# A nanobody against the helical face of an acylphosphatase

A tryptophan set in a helix marks this site on the acylphosphatase from Mariprofundus. Alanines and a glutamate lie along the same helix, with a second helix on one flank and a strand on the other.

Target: MSCLLLRIRGRVQGVGFRYYTQAQARMLGITGWVRNMPDGSVETCICGDAEQLASMQAWLAHGPATAHVDHVEVCPAPAQTPSPDFTIT

Starting nanobody: EVQLVESGGGLVQPGGSLRLSCAASGRTSSTDMYAWFRQAPGQEREFVAGITRRGGIKLYADSVRGRFTNSRDNSKNTLYLQMNSLRAEDTAVYYCAAIVPLYGDDSPLPFYFDYWGQGTLVTVSS

Predicted complex (target, then binder):
């Protein structure tokens, strides 16, 4: 069980990205959160085992069909969330 | 359906470099992302680096950013991990993985199958 913090850039706001990220995370058993950032990027914290995180990163590299991902940065993870769910913040 | 064979591991001194290779074969065109993972004794397997099949997106764990570079040679279906400025904590078995989506009929969201190589040992000895 580990956590990754990702910053996702591209055409990723206003395209359902956060909604689909939550749906995909729940489907894969990932906990954490996703939010829009003021600079137009999306930031997400994903927590799970190695396979869950690998699958989630692969999906986040393209997002939903309505999005276009240009760049994904993996950042130092924040403190673990207390919630067993995946929230839009 | 994807076979992966890692090579290039070995013994290296701290501060040294190694280049790992991963030869991919089989149904590689259905892969979304290739990744490198590592597992140190007594620890869980952890993500190291990822690259999309077409090479447009690269990801690095924070612990290796700036020291490791992954790349893909599409003509050879080969992934590389250039590891520089190696440290004792980089000692691990390194695995190559192919992350392959499976879409259901009614779902816009896939499940995934992950294919793994057998691993190659990297030892950084002080």

Numbering is sequential along each chain and follows no antibody scheme. Nothing here is measured: the structures are computed, and each outcome reflects how favorable a variant's predicted interface looks.

## CDR3 across the helices

Trial 1 is I57L/L109F/P110I. In CDR2, I57 touches target A61, V69, D70 and V72. In CDR3, L109 rests on target Y20, A23, Q24, M27 and W59, while P110 meets that tryptophan and hydrogen-bonds through its backbone to target Q24. The parent sequence, meaning the best design so far, is predicted to be much the better binder. The variant cannot be placed confidently, so no single mutation can be blamed.

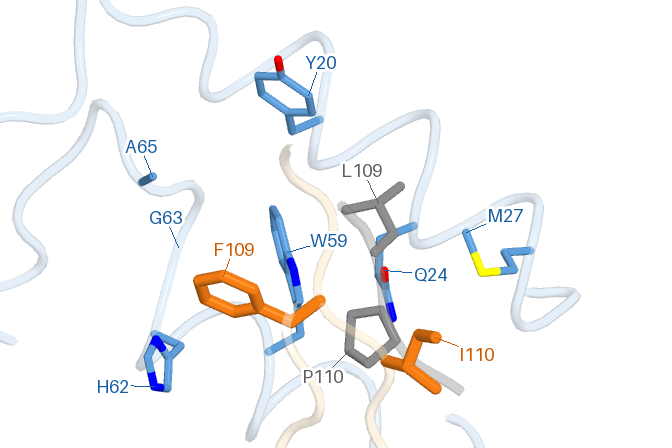
L109F and P110I near target Y20, Q24, M27 and W59, with old side chains gray, new ones orange and target residues blue. These views use one predicted model apiece and draw its polar contacts as dashes; the text follows the consensus of the predictions, so the two can differ.

Trial 2 is I99L/D106N/P108F. I99 sits on target A54 and A58, D106 has no steady partner, and P108 grazes target Y20. Against the parent sequence, this likely loses heavily on predicted binding, and it leaves no reliable pose to interpret.

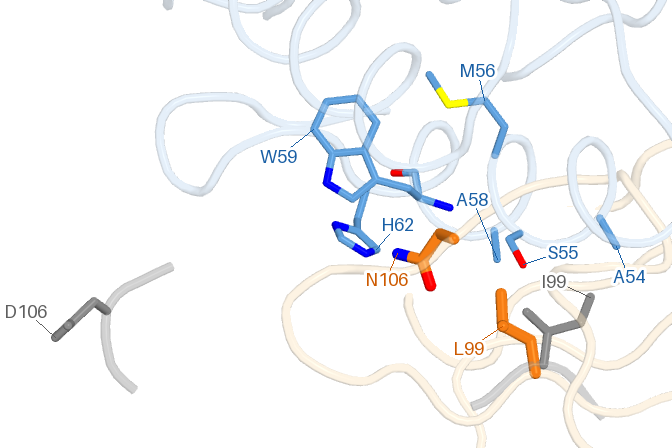
I99L and D106N, overlaid on the earlier pose, with target A54, A58 and W59.

Trial 3 takes I99L alone, over those same target alanines. The computed outcome is strongly negative for binding, again with an uncertain pose. Moving a branch point is enough, which suggests that the fit here, in this sequence, is sensitive to shape.

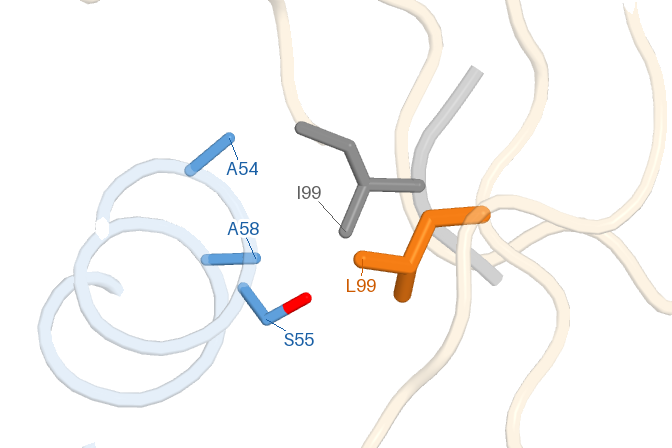
I99L beside target A54, S55 and A58.

Trial 4, D106S/L109G, changes the unengaged aspartate and the leucine spanning target Y20, M27 and W59. With these mutations, binding is expected to fall steeply. No dependable pose emerges, though losing leucine's nonpolar surface is a plausible cost.

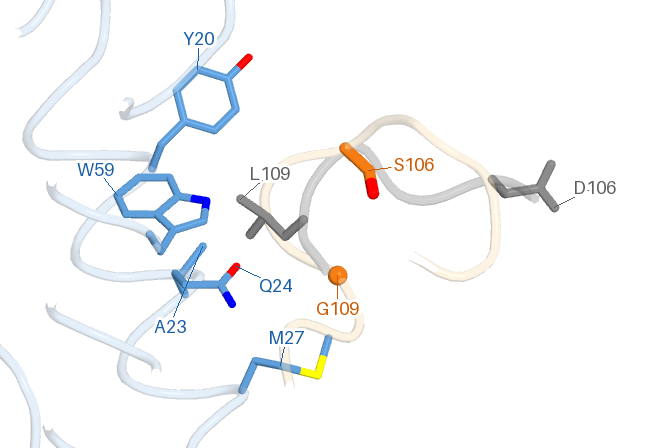
L109G and D106S with target Y20, A23, Q24, M27 and W59.

Trial 5 is P108G, at the proline that brushes target Y20. The modelled interaction suffers badly, and the binder's placement is unsure. So small a contact hardly explains this; the proline may instead restrain CDR3 in a way glycine cannot.

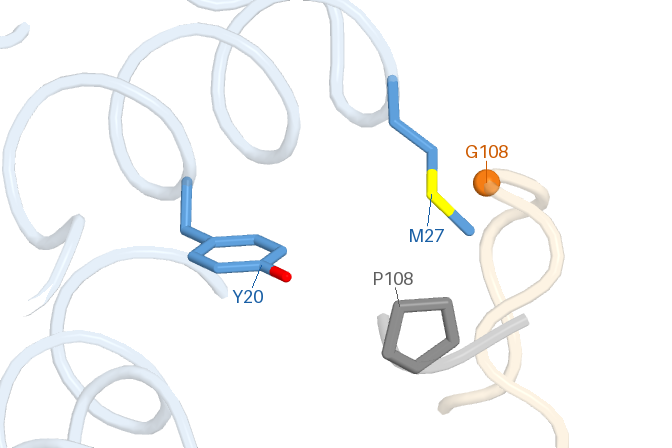
P108G, overlaid on the earlier pose, near target Y20 and M27.

## Along the alanine-rich helix

Trial 6 is M33F/L59F/P110V. M33 in CDR1 touches target Q57 and A58, L59 in CDR2 touches target Q57, V72 and V74, and P110 meets target Q24 and W59. The binder's predicted hold is stronger, and this becomes the parent sequence. In a shifted pose, F33 covers target A58, F59 adds target A61, and V110 moves to target M27. The backbones of binder L109 and F111 gain hydrogen bonds to target Q24 and S55, respectively. Alanines leave room for rings to lie close to a helix, which may help, but no mutation can be credited alone.

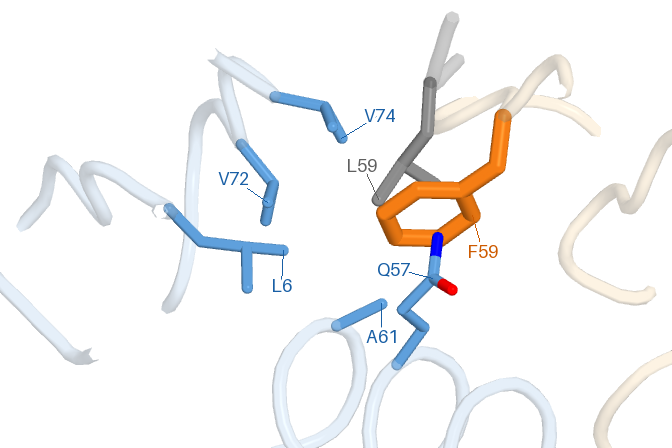
L59F among target L6, Q57, A61, V72 and V74.

Trial 7 is D114F. This CDR3 aspartate has no steady contact now, though it lies near target E51 in the starting design. The variant is the better predicted binder and is carried forward. The pose shifts again, with F114 against target E51 and A54. The gain probably comes from replacing an acid near an acid with a ring that covers the alanine and the glutamate's methylenes.

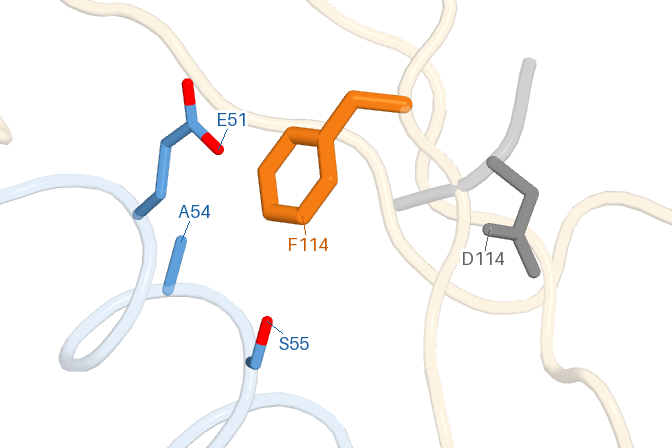
D114F beside target E51, A54 and S55.

Trial 8 is Y112F. The tyrosine lies against target S55, A58 and W59 and hydrogen-bonds to the tryptophan's backbone. Predicted binding roughly ties, and the parent sequence stays. Phenylalanine keeps the packing without the hydrogen bond, so the ring seems to matter more than the hydroxyl.

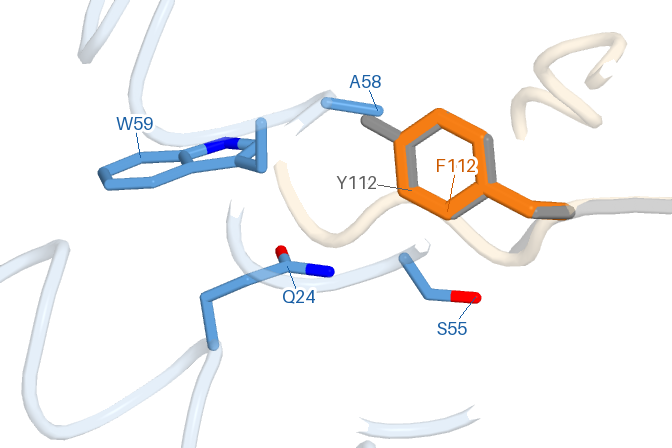
Y112F with target Q24, S55, A58 and W59.

Trial 9 is T52F/F59A/F111W. T52 grazes target A61, F59 contacts target L6, Q57, A61 and V72, and F111 rests on target M27. The computed effect on binding is sharply negative. F52 takes over much of the vacated patch, A59 reaches only target V74, and W111 adds target L28. Perhaps a ring arriving from position 52 cannot replace F59, although the bulkier W111 could also contribute.

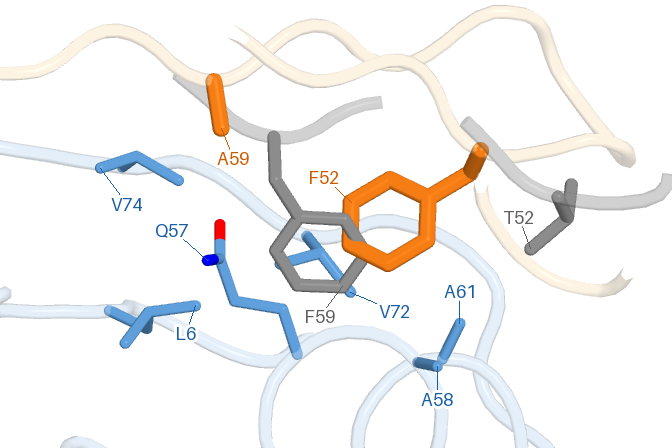
F59A and T52F near target Q57, A61, V72 and V74.

Trial 10 is K58P/I99L. K58 skims target V72, and I99 now only brushes target A54 and A58. Binding is predicted to rise, and both mutations join the parent sequence. L99 settles on target A54 while P58 remains peripheral. Binder R45 gains a salt bridge to target E51, and P108 a backbone hydrogen bond to target W59. Leucine, costly in trial 3, may suit the shifted pose, or proline may compensate by stiffening CDR2.

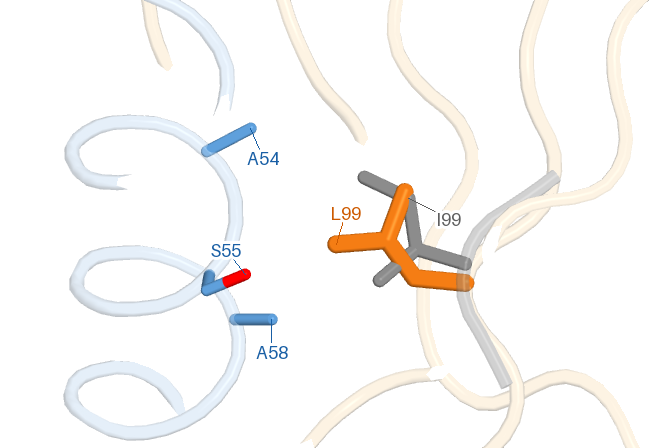
I99L next to target A54, S55 and A58.

Trial 11 is D32P/Y112W. D32 lightly touches target H62, and Y112 still sits on target S55, A58 and W59. The predicted interaction suffers greatly. P32 remains marginal, W112 hydrogen-bonds to the backbone of target S55 instead of W59, and the R45 salt bridge disappears. The indole may be too large, or proline may distort CDR1.

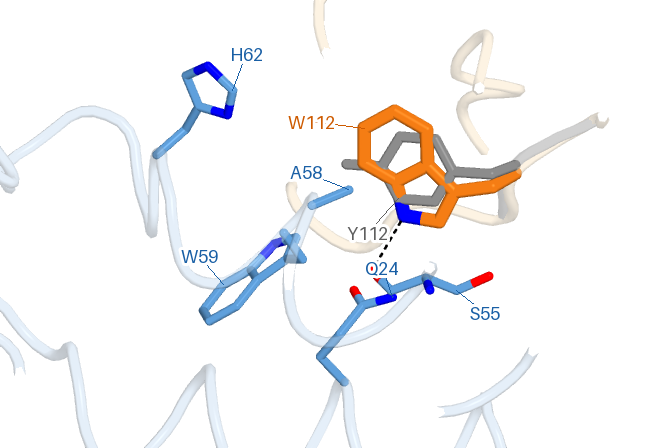
Y112W among target S55, A58, W59 and H62.

## Between helix and strand

Trial 12 is I57H/F59Q/F111I. I57 touches target V69, F59 spans target Q57, A61 and V72, and F111 meets target M27. The modelled hold is far weaker. Yet H57 hydrogen-bonds to the target backbone at V69 and D70, Q59 bonds to target Q57, and I111 keeps target M27. The new bonds may not repay the cost of burying polar groups and losing aromatic packing. The R45 salt bridge also goes.

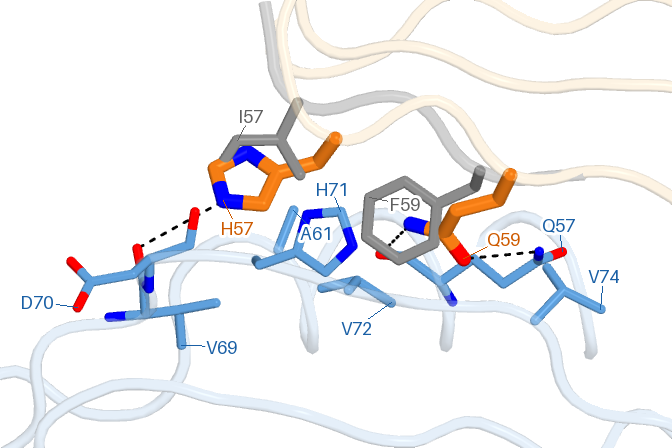
F59Q and I57H with target Q57, A61, V69, D70 and V72.

Trial 13 is F33Y, on the ring covering target Q57 and A58. Of the two, the parent sequence is by far the better predicted binder. Y33 adds target A54 and a hydrogen bond to target Q57, but binder R45, F47 and I57 lose target E51, L4 and V69, respectively. Accommodating the hydroxyl seems to disturb the wider fit.

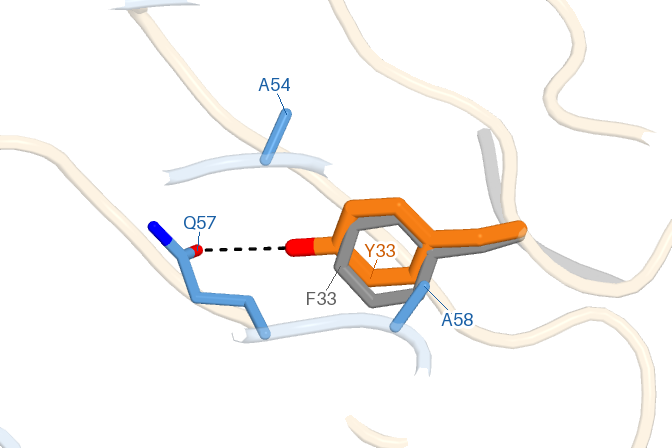
F33Y beside target A54, Q57 and A58.

Trial 14 is I57L/P58R, where I57 contacts target V69 and P58 skims target V72. Modelled binding is about level, so the parent sequence stays. L57 adds target A61, and R58 scarcely reaches the target. Proline therefore looks dispensable here, at least beside leucine.

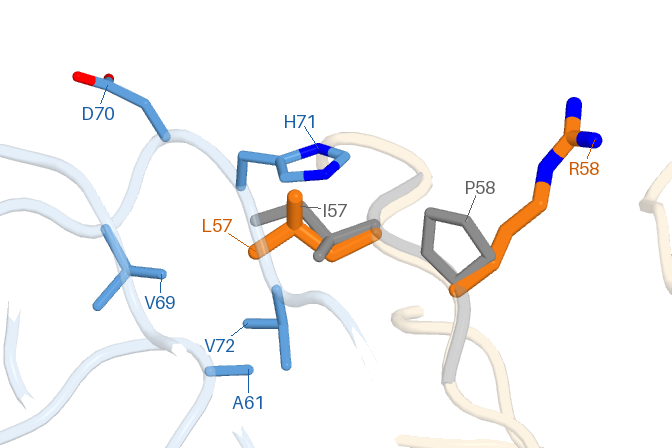
I57L and P58R near target A61, V69 and V72.

Trial 15 is I57R/F111L/Y112H. I57 rests on target V69, F111 on target M27, and Y112 on target S55, A58 and W59. The computed outcome is negative for binding. R57 merely grazes target H71 and V72, L111 retains target M27, and H112 engages only target S55, with a hydrogen bond. Reduced nonpolar packing at 57 and 112 is a likely cause.

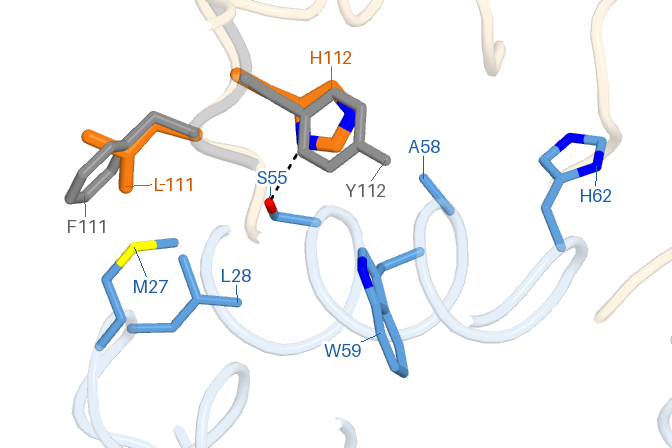
Y112H and F111L with target M27, S55, A58 and W59.

Trial 16 is I57F/F114Y, with I57 on target V69 and F114 on target E51 and A54. Binding is expected to drop sharply. F57 spreads over target A61 and V69 through V72, while Y114 loses target A54 and binder F47 loses target L4. Either the bulk or the hydroxyl could be upsetting the fit.

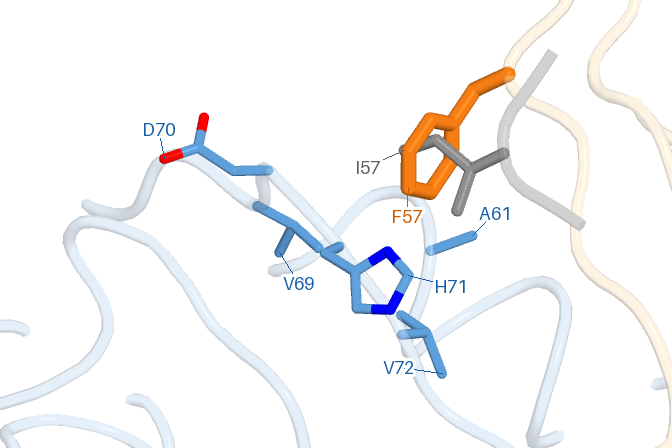
I57F against target A61, V69, D70, H71 and V72.

## The whole interface

The best design comes from trial 10 and carries M33F/K58P/L59F/I99L/P110V/D114F. It has a confidently modelled interface and is predicted to bind far better than the start.

Final nanobody: EVQLVESGGGLVQPGGSLRLSCAASGRTSSTDFYAWFRQAPGQEREFVAGITRRGGIPFYADSVRGRFTNSRDNSKNTLYLQMNSLRAEDTAVYYCAALVPLYGDDSPLVFYFFYWGQGTLVTVSS

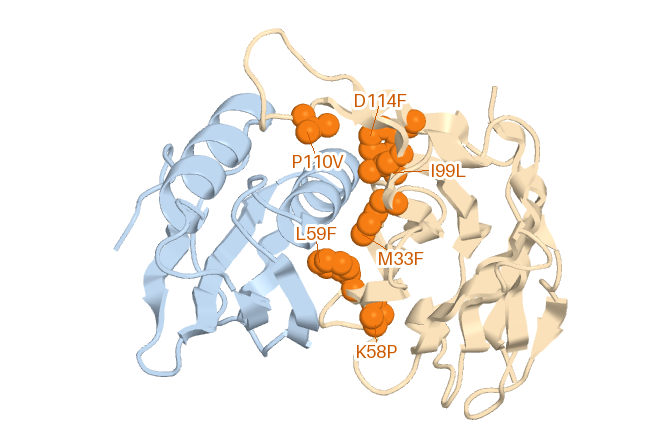
The final complex, target pale blue and binder pale orange, with side chains that differ from the start as orange spheres.

The predictions favor nonpolar cover along the target's alanine-rich helix: binder F33 on A58, F59 between A61 and V72, and L99 and F114 on A54. Binder position 112 suits tyrosine or phenylalanine against target W59. Binder P108, L109, V110 and F111 cover the neighboring helix from target Y20 to M27, while isoleucine or leucine at 57 suffices for the strand. Near target E51, the favored partners are R45 and an uncharged ring.

The predictions disfavor glycine at 108 and tyrosine at 33. Less certainly, since these come in combinations, they also argue against glycine at 109, small or polar residues at 59, and tryptophan or histidine at 112. Extra hydrogen bonds do not reliably improve predicted binding, and, as I99L shows, a mutation's effect can depend on the sequence around it.